Side-chain swaps in a minibinder against a putative pre-16S rRNA nuclease

The target was a putative pre-16S rRNA nuclease from Eubacteriales, possibly a single domain of it. Nothing here rests on binding measurements; every structure and effect was predicted.

Target sequence: MKIAGLDVGQARIGIAISDEMEILASSVESYHCKGDIETDARAVSEKLIELGAQKIVIGLPKNMNGTEGPAAEKCRAFGEMLGKFLDIEQVYSDERLTTVQAQRTLIGANVSRKKRKNVVDKLAAQLILQNYLDAQGVMR

Starting design: SERRRRLARRALREAKARGFRPQQRTVLLIVVQVGEQSPEGKAEFVRQAEGISPAFAAFVRELLEEQ

Folding the sequences together gives this model.
Amino acid sequence: MKIAGLDVGQARIGIAISDEMEILASSVESYHCKGDIETDARAVSEKLIELGAQKIVIGLPKNMNGTEGPAAEKCRAFGEMLGKFLDIEQVYSDERLTTVQAQRTLIGANVSRKKRKNVVDKLAAQLILQNYLDAQGVMR
Amino acid sequence: SERRRRLARRALREAKARGFRPQQRTVLLIVVQVGEQSPEGKAEFVRQAEGISPAFAAFVRELLEEQ
């Protein structure tokens, strides 16, 4: 089935989609938020329907100590609103390890802070989804 | 871009076929997205990959030359 990945940010929501075999994640686009959660969830739900998504993986930006703060609360609120427009399974995936790993790689390669942010913003949804797909394949 | 997406998909498919771990696949996606063109920047990515394994470093080198 096709699985979607979401990176819910303040100004943008990153969208990724898997292949039918659930092996590879591809980045699709960034949706620019209008600032109204209902408007944004409706727009994202329409995109997910176009992509044929049958499951949604939402990145959950926990604090480094494992607790949920305002960012995680916003992600959960968005997922709840999204569920009002789209009746498909939603799972939350802890994105801490993916983000830390990406930053370490970029820092180790001497990539500037500005470029690191740009790269992570473009990849976040894809990395979240790919990590989920890889974890599911290992459990088989 | 479409070219970048195709390169990323191929890199992930090859990495899976070669048995590279998920963390190594994350590095490959970063390499593709950064799109490093300078010899110095490419060498930094290869040096990092060498810290993981010679096989992974060879693959990263191939990927950098392809883009």
């Amino acid at each position: 089935m096709k699985i979607a990945g979401l990176d819910v940010g303040q100004a943008r929501i990153g969208i990724a989609i898997s292949d039918e075999m659930e092996i590879l994640a591809s980045s699709v686009e960034s949706y620019h938020c209008k600032g109204d959660i209902e408007t944004d969830a409706r727009a994202v739900s329409e995109k997910l329907i176009e992509l044929g998504a049958q499951k949604i993986v939402i990145g959950l930006p926990k604090n480094m100590n494992g607790t949920e703060g305002p960012a995680a609360e916003k992600c959960r609120a968005f997922g709840e609103m999204l569920g009002k427009f789209l009746d498909i399974e939603q799972v939350y995936s802890d994105e801490r390890l993916t983000t830390v790993q990406a930053q370490r790689t970029l820092i180790g390669a001497n990539v500037s802070r500005k470029k690191r942010k740009n790269v992570v913003d473009k990849l976040a949804a894809q990395l979240i989804l790919q990590n989920y797909l890889d974890a599911q394949g290992v459990m088989r | 871009s479409e070219r970048r997406r195709r390169l990323a998909r191929r890199a992930l498919r090859e990495a899976k076929a070669r048995g590279f771990r998920p963390q190594q696949r994350t590095v490959l996606l970063i390499v593709v997205q950064v799109g490093e063109q300078s010899p110095e920047g490419k060498a930094e990515f290869v040096r990092q990959a060498e810290g993981i394994s010679p096989a992974f470093a060879a693959f990263v080198r191939e990927l950098l030359e392809e883009q």

The 67-residue binder laid its second helix against a helical face of the target. Binder Thr26, Leu29, Ile30 and Gln33 met a surface that included target Ala102, Thr105, Leu106, Val119, Leu123 and Leu127. The first helix reached target Ile23, Leu24 and Ser27, and the third lay by target Gly108 and Ala109. Each step swapped binder residues in the reference, meaning the best design so far, and was compared with it.

Once Val27Met was introduced, the binder was predicted to be neither tighter nor weaker. Valine in the second helix had rested against target Thr105, whereas the longer methionine only grazed it and nearby Gln101, apparently adding no useful burial. The starting design remained the reference.

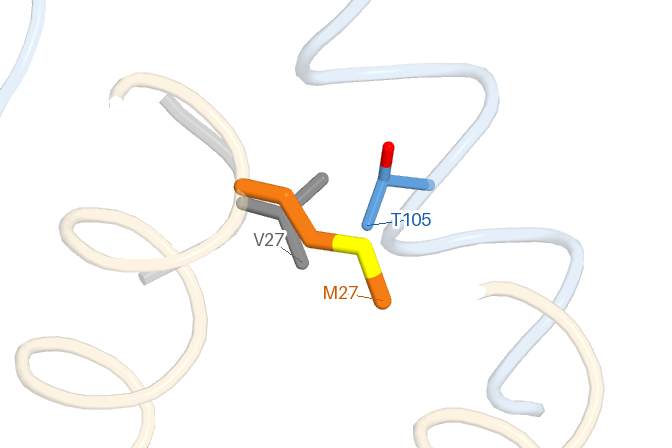
Val27Met beside target Thr105, with the old side chain gray, the new one orange and target residues blue, as in all close-ups. The close-ups each come from a single predicted structure, whose polar contacts are dashed; only those that persist from model to model count as bonds in the text.

Following Gly19Lys, Ile30Asp and Gln48Leu, predicted affinity fell sharply, and no reliable pose emerged. Binder Ile30 had sat against target Ala102, Thr105 and Leu106, where burying a carboxylate would probably be costly. However, leucine also could not make the hydrogen bond from binder Gln48 to the target Thr105 backbone, and Gly19, with no stable contact, may have shaped its loop. The blame could not be divided, and the set was dropped.

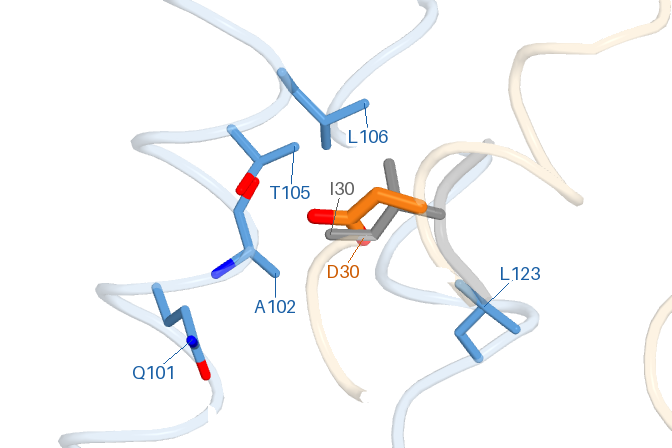
Ile30Asp, overlaid on the reference pose, with target Gln101, Ala102, Thr105, Leu106 and Leu123.

Introduced together, Val27Met and Gln33Glu left the computed affinity about the same. Glutamate in the second helix kept glutamine's contacts with target Val119, Lys122 and Leu123 and added a salt bridge to Lys122, while methionine again only brushed target Thr105. The charge pair may have done little more than repay the cost of shedding water. Neither swap was retained.

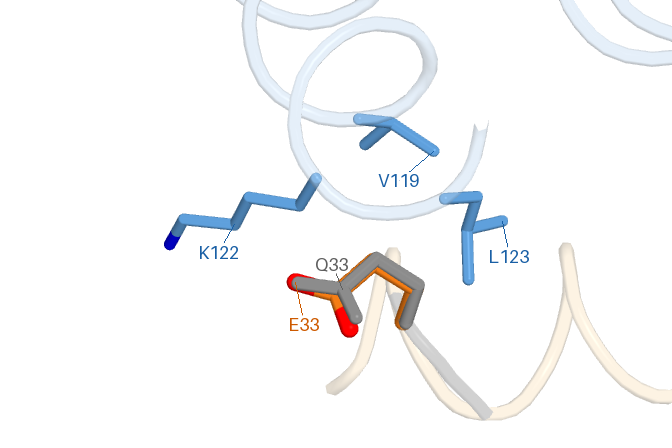
Gln33Glu with target Val119, Lys122 and Leu123.

The combination of Arg25Tyr, Gln33Glu and Glu44Lys seemed to help predicted binding. Binder Arg25 had formed a salt bridge with target Asp134; tyrosine lay against that residue instead, and binder Lys16 took over the charge pairing. Glu33 again paired with target Lys122. In the third helix, Lys44 kept glutamate's contact with target Ala109 and also reached Asn110, while binder Thr26 gained contact with target Ala102. No single swap could be credited, and all three entered the reference.

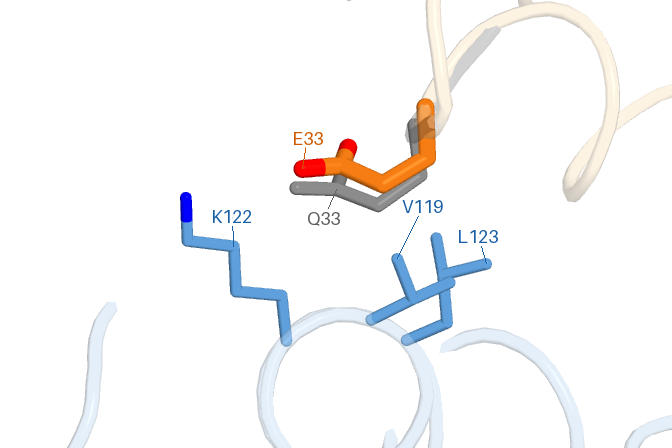
Gln33Glu alongside target Val119, Lys122 and Leu123.

Next came Pro22Lys, which neither raised nor lowered the modelled affinity appreciably. Proline, near the start of the second helix, had leaned on target Asp134. Lysine made only glancing contact with Asp134 and Asn131 and formed no salt bridge, so an opposite charge nearby was evidently not enough. Proline stayed.

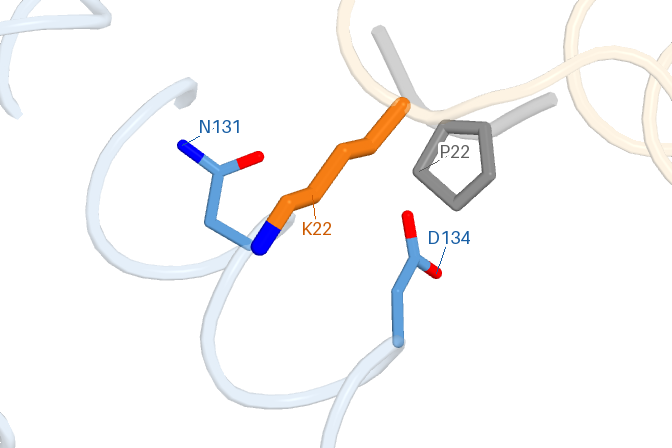
Pro22Lys near target Asn131 and Asp134.

Once Pro22Arg and Leu29Val were introduced, the binder was predicted to be far weaker and could not be placed with confidence. Binder Leu29, midway along the second helix, had spanned target Leu123, Gln126 and Leu127. Valine is shorter and less suited to helices, making it the likelier cause given that position 22 had tolerated lysine, though arginine was not cleared. Both were discarded.

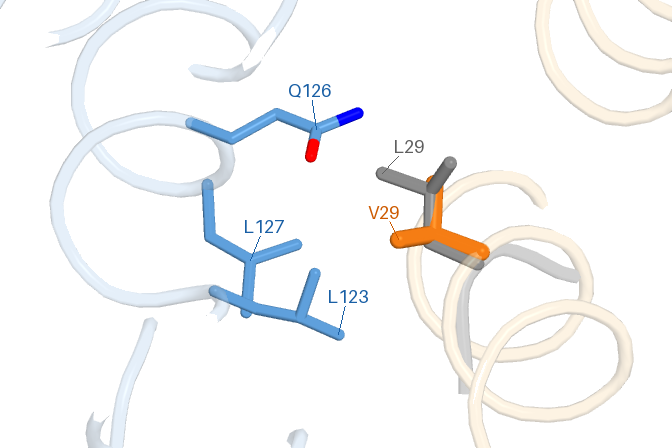
Leu29Val facing target Leu123, Gln126 and Leu127.

Following Pro22Lys, Val27Met and Val34Asn, computed affinity decreased steeply. Lys22 and Met27 preserved the contacts with target Asp134 and Thr105, respectively. At the far end of the second helix, Asn34 lay against target Val119, but the backbone hydrogen bond from position 34 to target Lys115 was gone. Since the other swaps had each been neutral earlier, suspicion fell on the polar asparagine in a largely nonpolar spot. The reference stood.

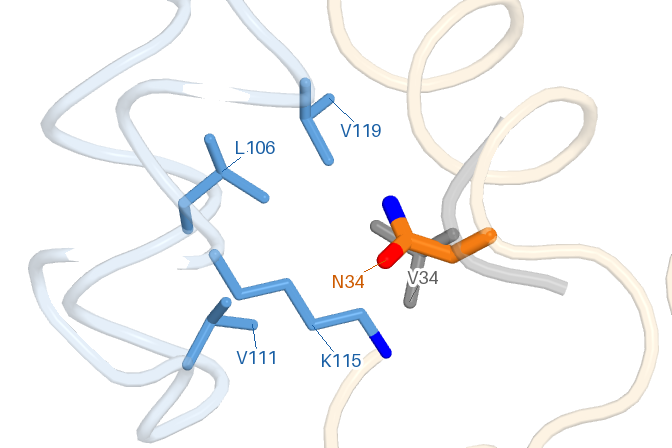
Val34Asn among target Leu106, Val111, Lys115 and Val119.

Introduced into the binder, Lys16His and Leu29Tyr severely compromised predicted affinity, leaving no trustworthy pose. Binder Lys16 had reached from the first helix across target Ile23 and Leu24 to pair with Asp134, a role ill suited to the shorter, mostly uncharged histidine. Tyrosine may also have been too bulky for the site of Leu29. Either could have been responsible, and neither was kept.

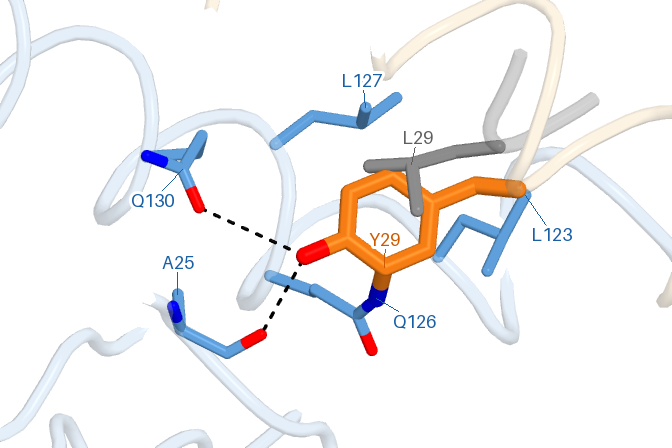
Leu29Tyr with target Ala25, Leu123, Gln126, Leu127 and Gln130.

The Gly41Thr swap appeared to help the modelled affinity. Glycine in the third helix had made no consistent contact, whereas threonine lightly touched target Ala109 and Val111; meanwhile, binder Val27 loosened from target Thr105. These small changes hardly explained the gain, although replacing a flexible glycine might have steadied the helix. Thr41 joined the reference.

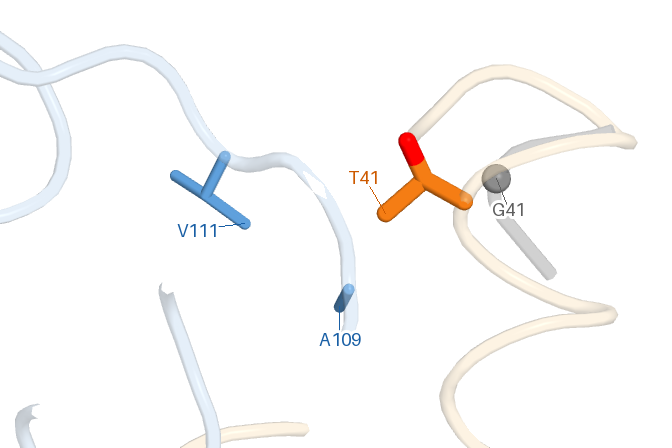
Gly41Thr next to target Ala109 and Val111.

Next came Leu29Phe with Lys44Tyr, which lowered predicted affinity greatly. Phenylalanine met the same target residues as leucine. Tyr44 kept target Ala109 but traded Asn110 for Thr105 and Gly108, and binder Gln48 lost its hydrogen bond to target Thr105 and its contact with Gly108. Binder Val34 also left target Val119, though Thr41 gained a hydrogen bond to the target Ala109 backbone. The larger rings may have crowded their neighbors, and both were rejected.

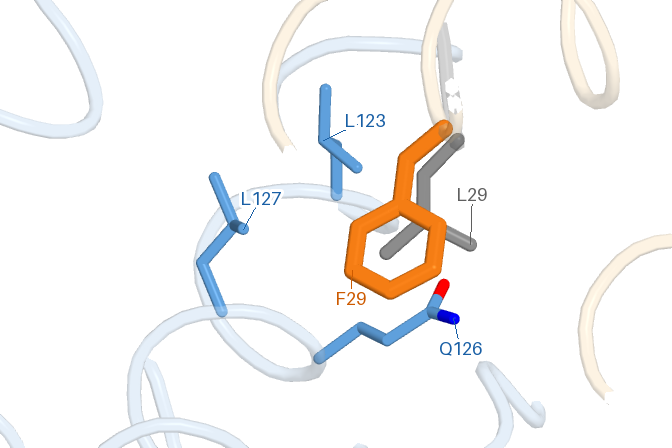
Leu29Phe against target Leu123, Gln126 and Leu127.

Once Arg9Asn and Gln48Val were introduced, the binder became weaker in the prediction. In the first helix, Asn9 hydrogen-bonded to target Ser26, which arginine had only skimmed. Val48 still touched target Gly108 but lost glutamine's contact and backbone hydrogen bond with Thr105. Binder Val27 regained target Thr105, while Leu29 slipped off target Leu127. The losses plausibly outweighed the gains, and the pair was set aside.

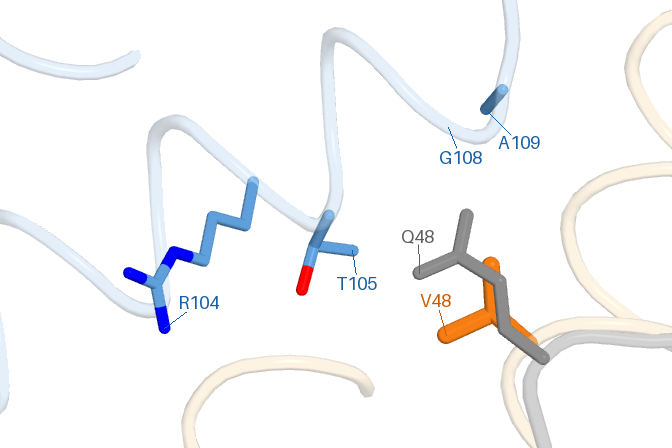
Gln48Val with target Arg104, Thr105, Gly108 and Ala109.

Following Leu29Asp, the expected affinity dropped markedly. Aspartate still touched target Leu123 and hydrogen-bonded to Gln126, but it lost Leu127, as did binder Thr26. This lone swap showed that position 29 mattered, probably because a polar bond could not replace a well-fitted hydrophobic side chain between the target's leucines. Leucine was kept.

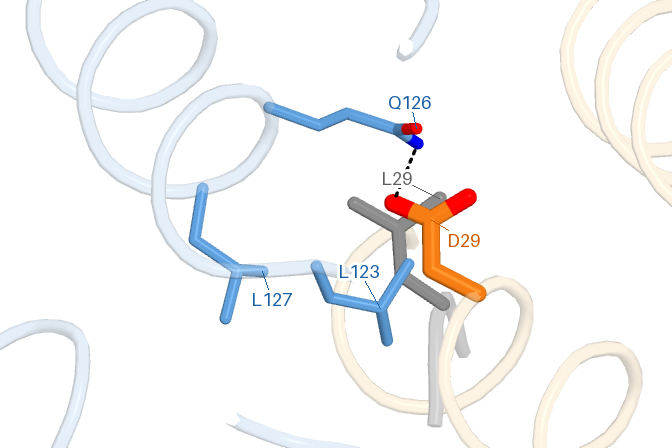
Leu29Asp beside target Leu123, Gln126 and Leu127.

Introduced as a set, Arg13Met, Lys44Ile and Gln48Asn reduced the computed affinity. Met13 covered target Leu24 as arginine had, but Ile44 kept only target Ala109 and lost Asn110. The shorter Asn48 hydrogen-bonded to the backbone of target Gly108 instead of Thr105, and binder Phe45 also lost touch with Thr105. This suggested a looser third helix, without singling out a swap. None was carried forward.

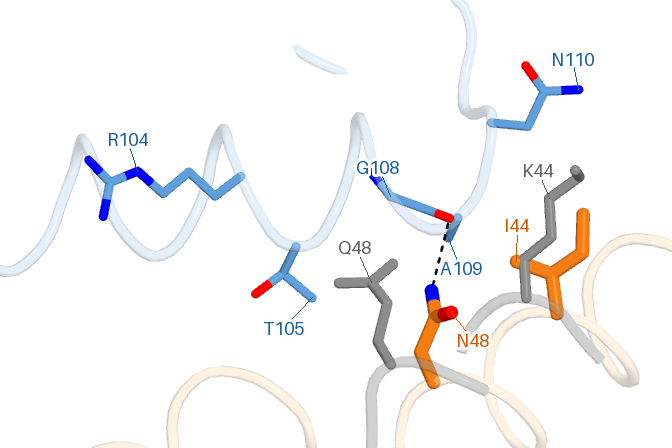
Lys44Ile and Gln48Asn with target Arg104, Thr105, Gly108, Ala109 and Asn110.

The combination of Arg9Leu, Glu33Asp and Thr41Leu seemed to hurt predicted binding badly, and no dependable pose was found. Binder Arg9 and Thr41 had touched the target only lightly, whereas Glu33 had lain along target Val119, Lys122 and Leu123. Aspartate kept the charge but perhaps lacked the reach, and leucine at 41 may have needed too much room. The cause stayed unresolved and the reference unchanged.

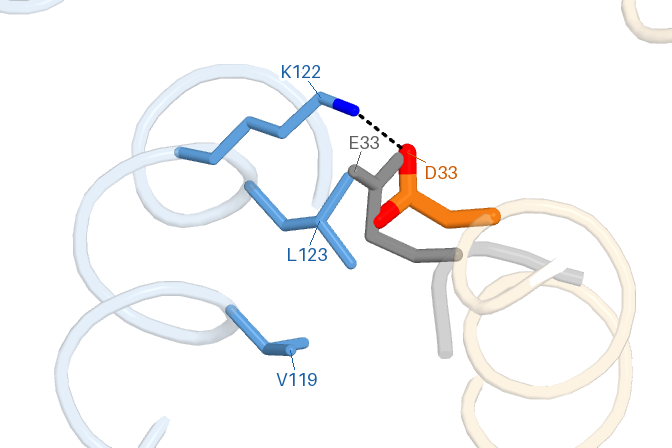
Glu33Asp near target Val119, Lys122 and Leu123.

Next came Leu12Tyr with Lys44Leu, which lowered the modelled affinity. In the first helix, tyrosine kept leucine's contact with target Leu24 and added hydrogen bonds to Asp134 and the Ile23 backbone. Leu44 retained lysine's partners, and binder Glu40 gained a hydrogen bond to target Asn110. However, binder Lys16 lost its salt bridge to target Asp134, Arg13 left target Leu24, and Thr26 left target Ala102. The new bonds may have come at the expense of better contacts, and both swaps were dropped.

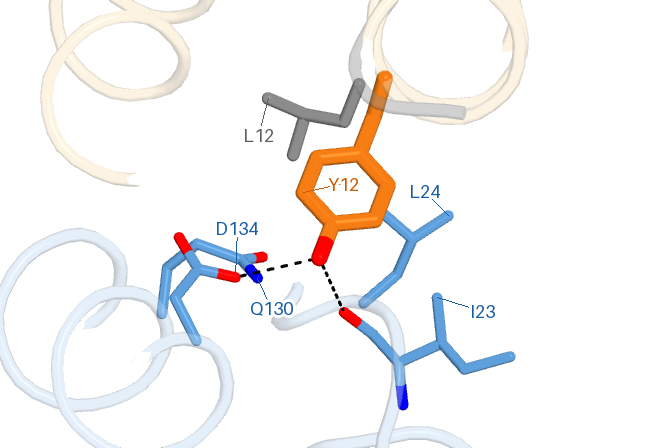
Leu12Tyr among target Ile23, Leu24, Gln130 and Asp134.

Once Val27Met and Ile30Val were introduced, the binder was predicted to be tighter. Met27 settled against target Thr105, which Val27 had by then only grazed, while Val30 kept isoleucine's contacts with target Ala102, Thr105 and Leu106. Methionine had brought no gain earlier, so the smaller residue one helical turn away may have eased its fit, but Ile30Val was never tried alone. The pair entered the reference.

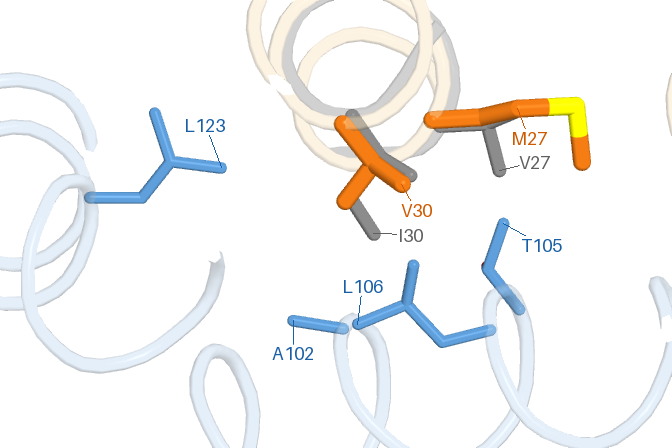
Ile30Val and Val27Met with target Ala102, Thr105, Leu106 and Leu123.

Following Lys16Arg, Tyr25Arg and Leu29Asp, predicted affinity fell heavily, with no credible pose. The arginines replaced binder residues that had both contacted target Asp134, and might have competed for it. Yet Leu29Asp had been very damaging by itself, so little could be learned about them. The set was rejected.

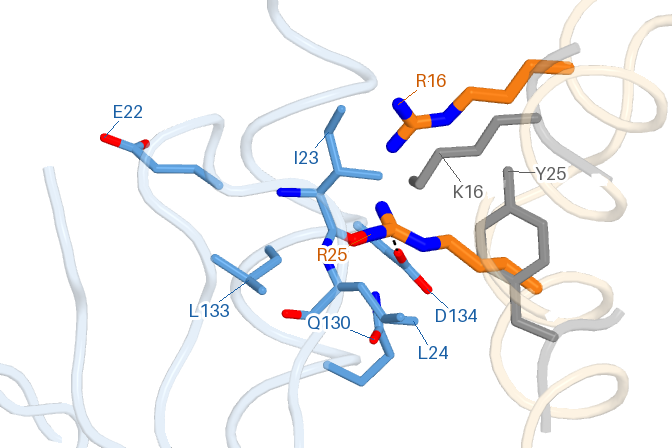
Lys16Arg and Tyr25Arg with target Glu22, Ile23, Leu24, Gln130, Leu133 and Asp134.

The best design overall carried Arg25Tyr, Val27Met, Ile30Val, Gln33Glu, Gly41Thr and Glu44Lys. Its predicted binding was far better than that of the starting design, and its interface was modelled with confidence.

Final design: SERRRRLARRALREAKARGFRPQQYTMLLVVVEVGEQSPETKAKFVRQAEGISPAFAAFVRELLEEQ

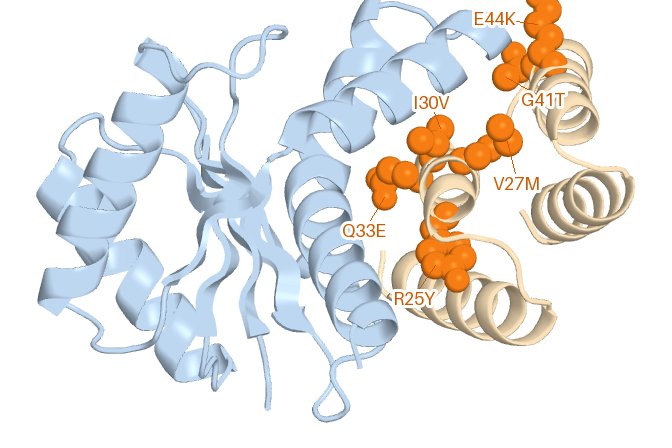
The final complex, with the target pale blue, the binder pale orange and side chains that differ from the start as orange spheres.

Against this target, the predictions favored a closely fitted, largely aliphatic second helix. That meant leucine at binder position 29 against target Leu123 and Leu127, valine at 30 with methionine at 27 around target Thr105, and valine at 34 by target Val119. Every variant that replaced Leu29 fared far worse, although only aspartate was tested alone.

Around that core, the favored design paired binder Glu33 with target Lys122 and binder Lys16 with target Asp134, with Tyr25 alongside and Leu12 on target Leu24. Its third helix had threonine at 41, the only gain traced to a single swap, lysine at 44 reaching target Asn110, and glutamine at 48 bonding to the target Thr105 backbone. The predictions argued against aspartate at 29 and, less certainly because the swaps came in groups, against other sizes at 29, polar residues at 30 or 34, shorter side chains at 33 or 48, and new hydrogen bonds that displaced existing contacts.